# Shaping a Minibinder for the Loader and Inhibitor of Phage G40P

One lysine stands out in this site on the loader and inhibitor of phage G40P, from Lachnospiraceae. It sits where a loop enters a helix, and acidic, basic and aromatic side chains of the starting binder all gather around it. Nothing here was measured in a binding experiment: every structure and outcome comes from a computer prediction.

Target sequence, possibly a single domain: MTRDDTKKLLLAITTMYPNYKADNKALMVDLWSEMLREYDYNTIMQGLKAYITTDTSGFAPSIGKLIQMCNDLNKPRAVSDLEAWSLVYKAICNSNYNAIDEYNKLPPQVQTAVGDVGNLKQWAMLDTRSVKSVIQSQFLRSYRDVVQIDKEKMRLPESMQERYKVLQDATIKQLNPL

Starting binder, 73 residues in four helices: RSRRREEKRREIRLLMRRLRRAAAAGNAEAADVVFEALVDVALSDDDGEGQTRESRLDEFDETEEQQQQRRRR

Computed backbone of the complex, before any changes:
Amino acid sequence: MTRDDTKKLLLAITTMYPNYKADNKALMVDLWSEMLREYDYNTIMQGLKAYITTDTSGFAPSIGKLIQMCNDLNKPRAVSDLEAWSLVYKAICNSNYNAIDEYNKLPPQVQTAVGDVGNLKQWAMLDTRSVKSVIQSQFLRSYRDVVQIDKEKMRLPESMQERYKVLQDATIKQLNPL
Amino acid sequence: RSRRREEKRREIRLLMRRLRRAAAAGNAEAADVVFEALVDVALSDDDGEGQTRESRLDEFDETEEQQQQRRRR
């Protein structure tokens, strides 16, 4: 987000939550702009929508909570382990003559866990017993790691969330909810 | 003056309630329409304060001292 987009965001939040007052608005825009630099305005506004629909406290969202809402919304539900393996097994069975096409059909997280097209070709040469034992176990471990790493990349560390709350509390005084 | 500001706050509260209701009903299209209206109202001019959207955005460039001096006036 640009600094101008961040000003729009903060104007909207402070208007929707009038108990959320900033004594140093320029500092707040600078902090929020830095933390939101890699997000686009429309993505953040969808996170705000999600926050408003689930909030029961009446307090404005912290920047960390808003980012968490955005990450939860923009992350498609990871396919289950069983579904992911079913897709890979089908791709293996077809990869003697269409490995590039089969790899490209896979969901991105599944592609990452497979590694590359060459792995599909190699696995297609193995017997069914080896595929359903060794390759399946190797793939499922890799897939679980890929899914977990993606969750961690999109989530702020707890220490970072606490730091944002401390900075927010130091620059903004929230009154009781209306 | 303060009456118009209270009417805007009332409208925002109504739109937020409508947004929550649409989301609870699973009506994503209604929720999107209501949210766009909510944002439009929140970012609109403050007619009762004589402030444009642009001047309200410019307040986010003010120092803390400038903000306090303006509040006293």
């Amino acid at each position: 987000m640009t600094r101008d987009d961040t000003k729009k965001l903060l104007l909207a939040i402070t208007t929707m939550y009038p108990n959320y007052k900033a004594d140093n608005k320029a500092l707040m825009v600078d902090l929020w702009s830095e933390m939101l630099r890699e997000y686009d305005y429309n993505t953040i506004m969808q996170g705000l929508k999600a926050y408003i629909t689930t909030d029961t406290s009446g307090f404005a969202p912290s920047i960390g909570k808003l980012i968490q809402m955005c990450n939860d919304l923009n992350k498609p539900r990871a396919v289950s382990d069983l579904e992911a393996w079913s897709l890979v097994y089908k791709a293996i069975c077809n990869s003697n003559y269409n490995a590039i096409d089969e790899y490209n059909k896979l969901p991105p997280q599944v592609q990452t866990a497979v590694g590359d097209v060459g792995n599909l070709k190699q696995w297609a040469m193995l017997d069914t017993r080896s595929v359903k034992s060794v390759i399946q176990s190797q793939f499922l471990r890799s897939y679980r790691d890929v899914v977990q790493i993606d969750k961690e990349k999109m989530r702020l560390p707890e220490s970072m969330q606490e730091r944002y709350k401390v900075l927010q509390d130091a620059t903004i005084k929230q009154l009781n909810p209306l | 003056r303060s009456r118009r500001r209270e009417e805007k706050r009332r409208e925002i509260r109504l739109l937020m309630r409508r947004l929550r209701r649409a989301a609870a009903a699973g009506n994503a299209e209604a929720a999107d329409v209501v949210f766009e209206a909510l944002v439009d109202v929140a970012l609109s001019d403050d007619d009762g304060e004589g402030q444009t959207r642009e001047s309200r955005l410019d307040e986010f460039d003010e120092t803390e001292e400038q903000q306090q001096q303006r509040r006293r006036r």

That lysine is target K25. Target residues are always labelled as such, and all others belong to the binder. Each round makes substitutions in the incumbent, the best design so far, and is compared with it.

## Helix 3 and the surface around target K25

Round 1 makes F60W. The helix 3 phenylalanine lies against target K7, L10, L11, K25 and V29, and forms a backbone hydrogen bond with target A26. The substitution comes out ahead in the prediction and becomes the incumbent. Tryptophan keeps the packing and extends it to target T14, A22 and M28. E62 takes over the backbone bond, while Q67 gains one to the backbone of target K25. The larger ring probably fills this mostly nonpolar hollow more completely.

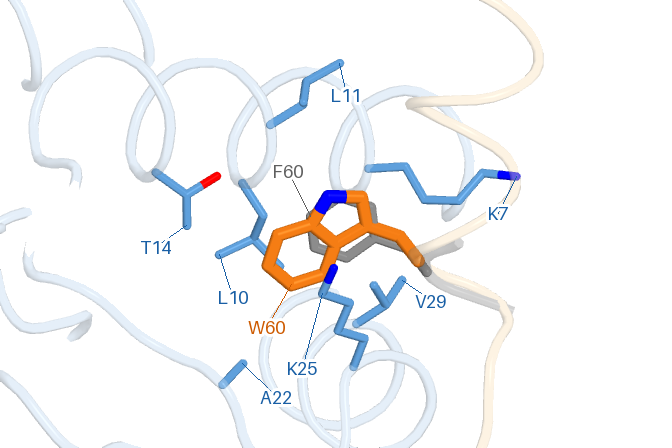
F60W among target K7, L10, L11, T14, A22, K25 and V29, with the old side chain gray, the new one orange and target residues blue. Dashes in these pictures mark polar contacts in a single prediction; the text counts only contacts that most of the models share.

In round 2, E59W replaces the neighboring glutamate, which forms a salt bridge with target K25. This is expected to hurt, so E59 stays. The tryptophan rests on the lysine, E62 picks up the salt bridge, and Q67 loses its hold there. A bulky ring at this position may disturb how the surrounding residues meet the lysine.

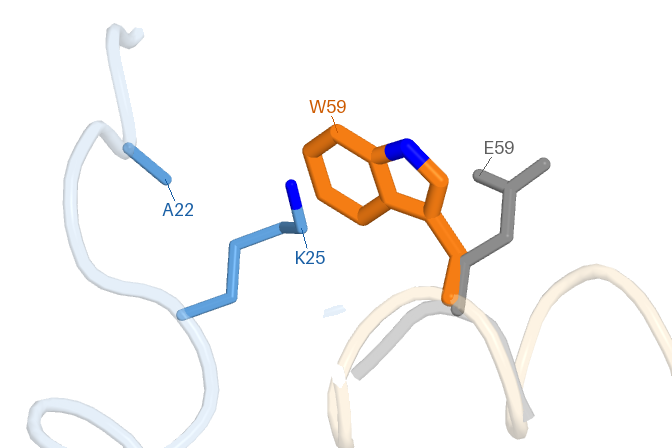
E59W beside target A22 and K25.

## The contacts of helices 1, 2 and 4

Round 3 combines A42I+Q67N+R71G. A42 in helix 2 nestles against target A12, T15 and M16. In helix 4, Q67 packs and hydrogen bonds with target K25, while R71 now has no stable partner. The trio falls far behind in the prediction and is dropped. Isoleucine adds contact with target L11, but M16, F35 and L43 each lose some packing, and the shorter N67 only grazes the target. Crowding at position 42 is a plausible cause, though it is not tested alone.

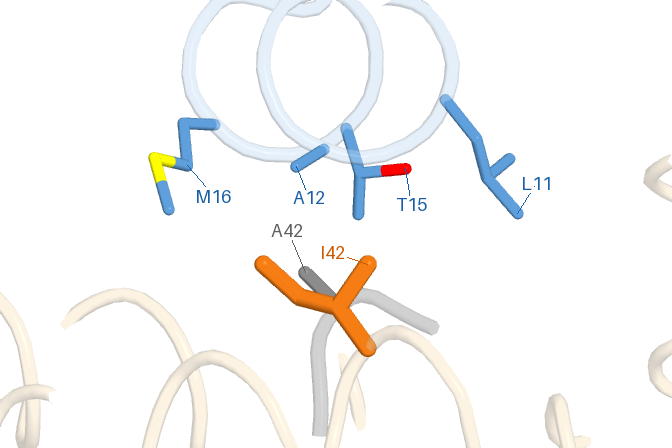
A42I against target L11, A12, T15 and M16.

Round 4 tries M16Q in helix 1, where the binder's methionine leans on target M16 and Y17. The prediction is essentially unchanged, and the incumbent stands. Glutamine merely brushes those residues and target I52, suggesting that this methionine's packing contributes little.

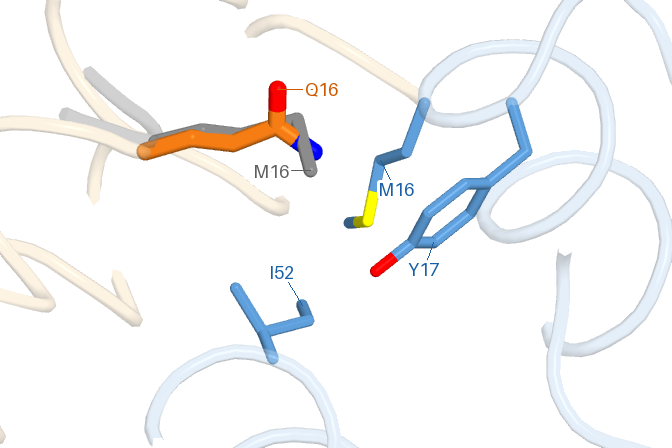
M16Q near target M16, Y17 and I52.

Round 5 places R71W near the binder's end, where the arginine makes no lasting contact. No gain or loss is predicted, and R71 remains. Tryptophan finds no partner either, and a large ring presumably offers nothing without a surface to cover.

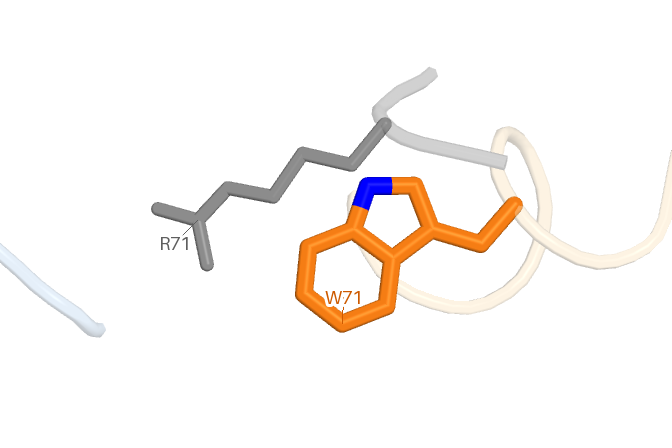
R71W, with the old binder laid onto the new pose and no target residue close enough to draw.

Round 6, Q67L, replaces the glutamine that lies on target K25 and hydrogen bonds to its backbone. The design comes out level in the prediction and is not adopted. Leucine cannot make that bond and has no steady contact at all, so the glutamine's interactions appear dispensable.

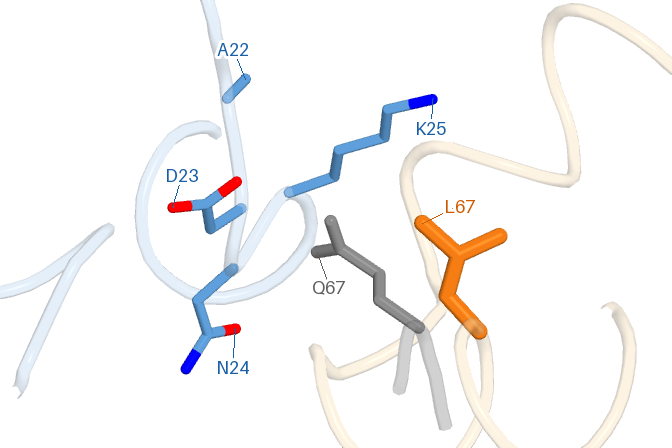
Q67L near target A22, D23, N24 and K25.

Round 7 makes V39T+D61T+E62R. V39 in helix 2 touches target M45, D61 in helix 3 forms salt bridges with target R3 and K7, and the loop residue E62 bonds backbone to backbone with target A26. The set is expected to hurt badly and is discarded. T39 still meets target M45, but T61 loses the salt bridges and R62 hardly reaches target A26. Contacts from A42 and Q67 also slip. Removing two acids and adding a base probably suits this positive patch poorly, although the substitutions cannot be judged separately.

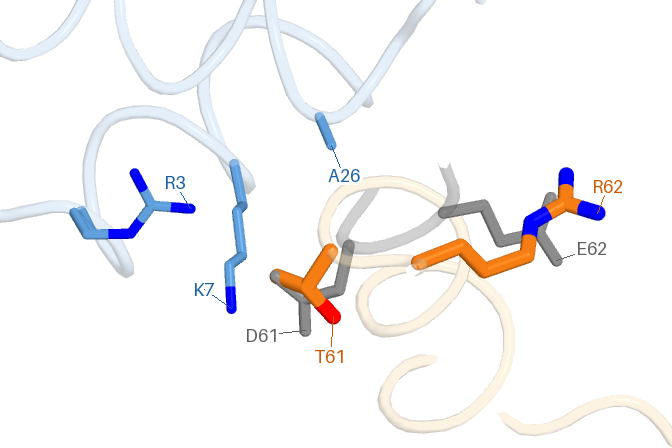
D61T+E62R with target R3, K7 and A26.

Round 8 tests R20Y in helix 1, whose arginine packs against target I52 and hydrogen bonds to its backbone. This is expected neither to help nor to hurt, so R20 is retained. Tyrosine settles on target T53 instead, perhaps exchanging one modest contact for another.

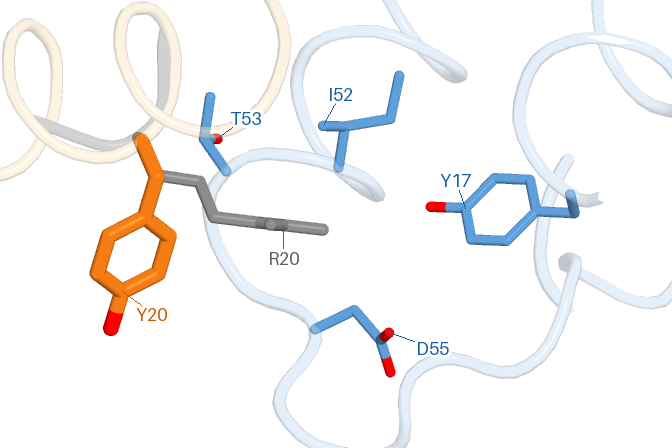
R20Y near target Y17, I52, T53 and D55.

## The middle of the site and its charged rim

Round 9 joins A42K+E59M+W60F. It alters the alanine against target A12, T15 and M16, the glutamate paired with target K25, and the tryptophan in the hollow. The result lands far behind in the prediction and is rejected. No reliable pose emerges, so there are no new contacts to read. The starting design accommodates F60, making the reversal an unlikely sole cause. A long, charged lysine in the snug space at position 42 is a reasonable suspect.

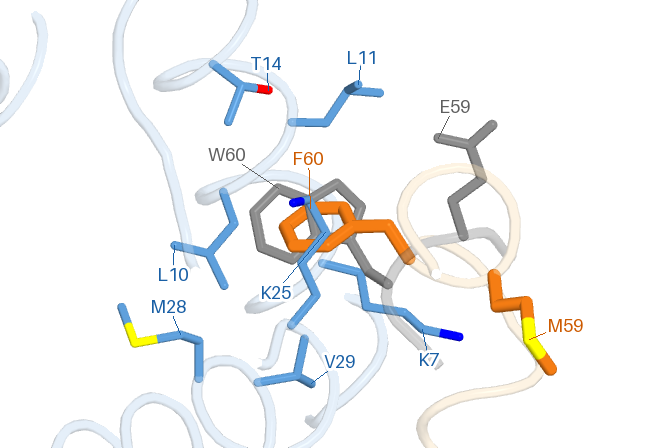
W60F+E59M with target K7, L10, L11, T14, K25, M28 and V29.

Round 10 brings R53Q+E59R+E64L. R53 in helix 3 sits near the like charge of target K8, E59 pairs with target K25, and E64 in helix 4 skims target D23 and N24. The prediction shows a tie, leaving the incumbent in place. Q53 makes no lasting contact, R59 scarcely meets the lysine, and L64 packs against target N24. Either relief of repulsion and new packing offset the lost salt bridge, or that bridge matters less than it appears to.

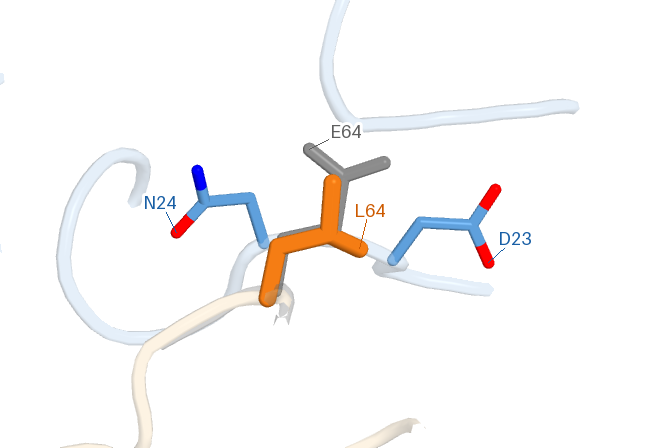
E64L beside target D23 and N24.

Round 11 makes R1S+D32E+E64P. R1 has no stable contact, D32 in helix 2 forms a salt bridge with target K49, and E64 lightly touches target D23 and N24. The combination is expected to help and becomes the incumbent. S1 remains free, while the longer E32 keeps the salt bridge and adds a hydrogen bond to target Q46. P64 packs against target N24, removes a negative charge near target D23, and may stiffen the start of helix 4. Any of these could contribute, since no substitution is isolated.

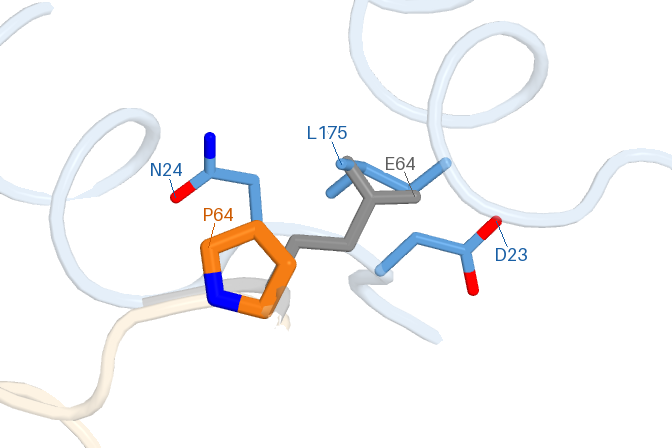
E64P with target D23, N24 and L175.

## Along helix 2

Round 12 introduces A37E at an alanine with no steady contact. The prediction holds about even, and A37 stays. Glutamate also misses the target, probably facing solvent. W60 registers contact with target M28, without evident benefit.

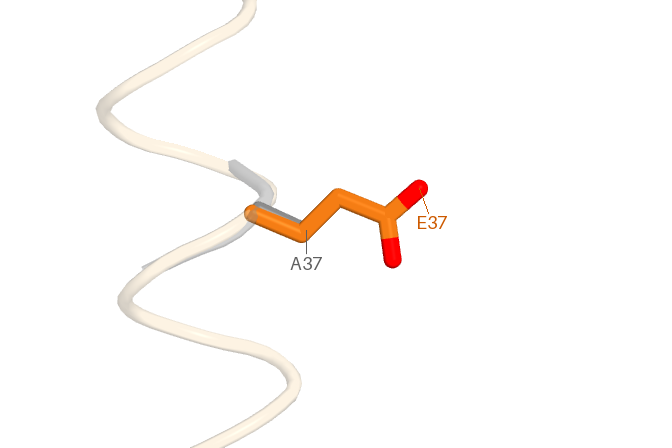
A37E, with no target residue near enough to show.

Next door, round 13 makes E36Q at a glutamate that likewise has no partner. No real difference is predicted, so the incumbent continues. Glutamine stays clear of the target too, suggesting that charge here matters little.

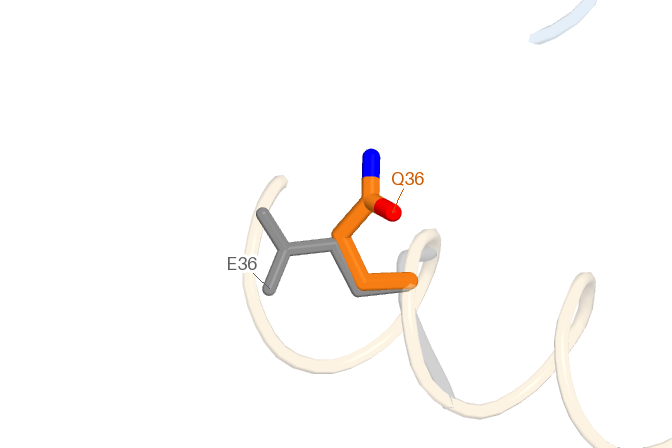
E36Q, with no target residue within drawing range.

Round 14 combines F35Y+L43Y+D61E. F35 lies on target M45, L48 and K49, L43 covers target K8, L11 and A12, and D61 pairs with target R3 and K7. The design comes out behind in the prediction and is set aside. E61 preserves both salt bridges. Y35 hydrogen bonds to the backbone of target M45, and Y43 to target Y41 and the backbone of target K8. However, Y35 leaves target L48, A42 loses target A12 and M16, and E32 loses target Q46. The bulkier, more polar tyrosines may unseat helix 2 at a cost their new bonds do not repay.

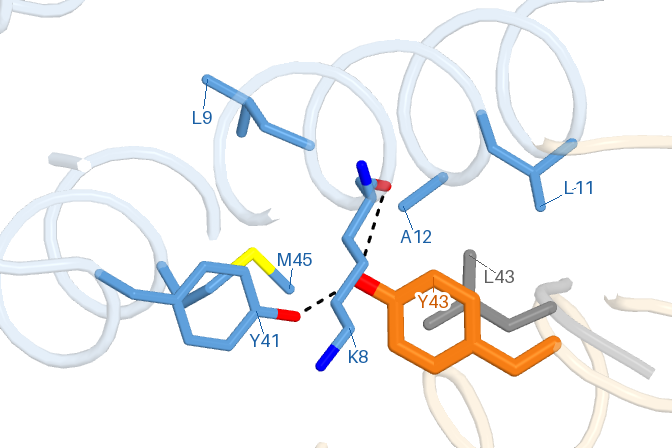
L43Y among target K8, L9, L11, A12, Y41 and M45.

## Helix 3 and the flank of helix 1

Round 15 applies E59Y to the glutamate bridging to target K25. The substitution is expected to hurt greatly, and E59 is kept. Tyrosine lies on the lysine and E62 takes the salt bridge, as in round 2. W60 shifts off target L11, gaining target M28 and a backbone bond to target A26, while Q67 loses hydrogen bonds. An aromatic ring here again seems to disturb its neighbors, and the displaced W60 may explain the larger penalty.

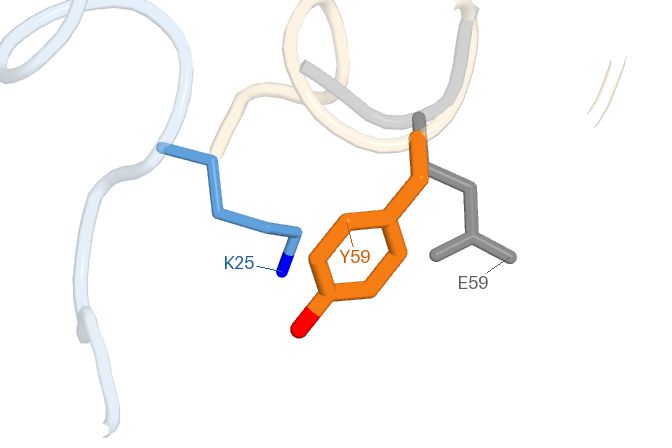
E59Y next to target K25.

Round 16 makes S55E at a helix 3 serine with no lasting contact. The two designs run level in the prediction, so S55 remains. The glutamate finds no partner, and an added acid probably needs to reach a basic residue to matter.

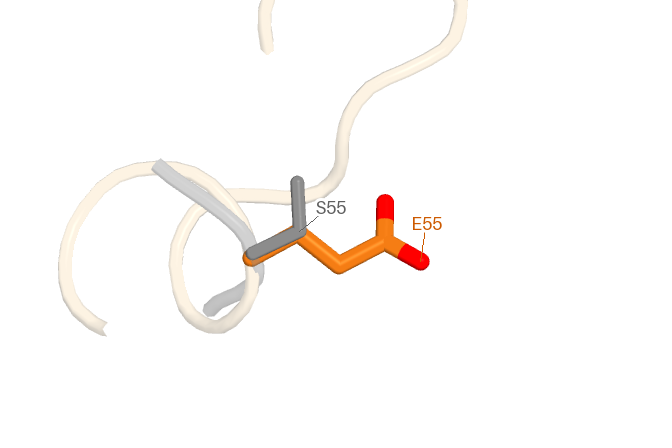
S55E, with no target residue close enough to appear.

Round 17 tries K8W+R10A+D47A, at two helix 1 positions and one loop position that all lack stable contacts. The predicted effect is negligible, and the set is not carried forward. The alanines touch nothing, while W8 and I12 pack against target T15 and R20 bonds to target Y17. Meanwhile L19 and A42 lose packing, so gains and losses may cancel.

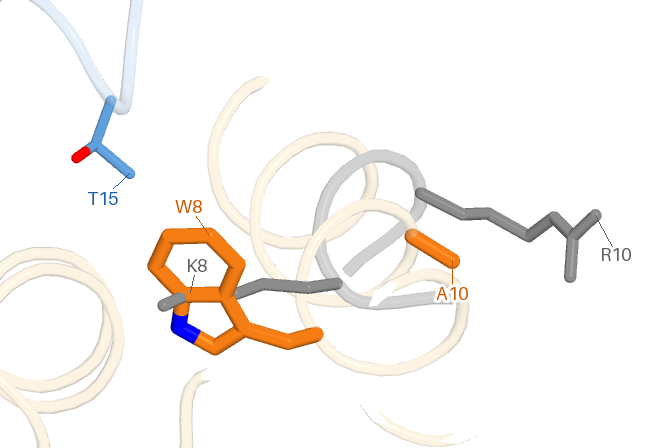
K8W+R10A with target T15.

Round 18 makes I12V+L57V+E59K. I12 grazes target T15 and M16, L57 packs against target K7, K8 and L11, and E59 pairs with target K25. The prediction puts this design behind, and the incumbent holds. Both valines pack against the same partners, but K59 makes no steady contact. W60 and D61 gain contacts, while F35 and A42 lose some. Charge reversal beside target K25 may contribute, yet round 10 tolerates arginine there, so the cause remains uncertain.

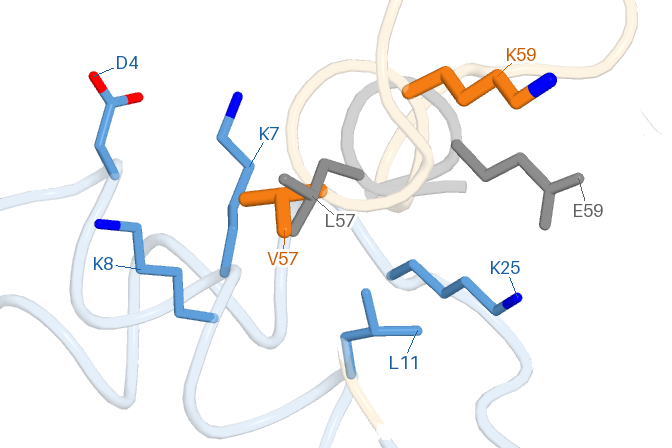
L57V+E59K with target D4, K7, K8, L11 and K25.

## What the target asks of a binder

The best design is the incumbent from round 11, carrying R1S+D32E+F60W+E64P. It comes out far ahead of the start in the prediction, with a confidently modelled interface.

Final sequence: SSRRREEKRREIRLLMRRLRRAAAAGNAEAAEVVFEALVDVALSDDDGEGQTRESRLDEWDETPEQQQQRRRR

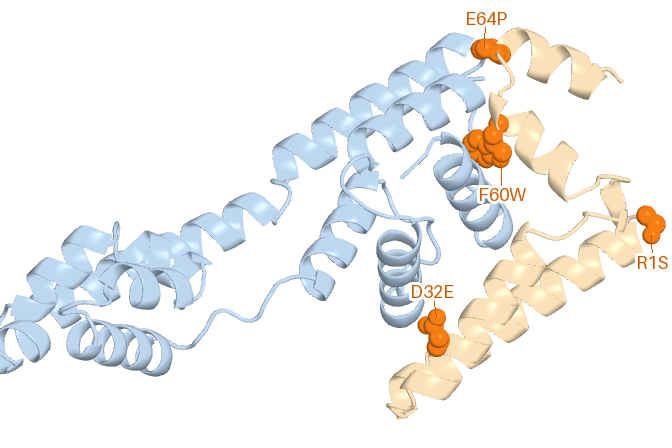
The final complex, with the target pale blue, the binder pale orange and side chains that differ from the start as orange spheres.

The predictions favor tryptophan at position 60, filling the hollow around target L10, L11, T14 and V29. It is the only substitution predicted to help on its own. Nonpolar packing continues through L57 and the helix 2 face of F35, L38, V39, A42 and L43, with L19 and A23 covering the area around target T53. Position 42 appears best kept small, although larger residues are tried only in combinations.

Around this core, the predictions favor acids facing the target's basic residues: D61 at target R3 and K7, E59 at target K25, and E32 at target K49. E32 and P64 are supported only as a set with S1. Positions 16, 20 and 67 tolerate the replacements tried, while changes at 36, 37, 55 and 71 offer no predicted gain.

The clearest thing to avoid is an aromatic ring at position 59. Combinations that put tyrosines at 35 and 43, or strip the acids from 61 and 62, also fare poorly in the prediction, and new contacts seem to be of little use when they loosen the existing fit.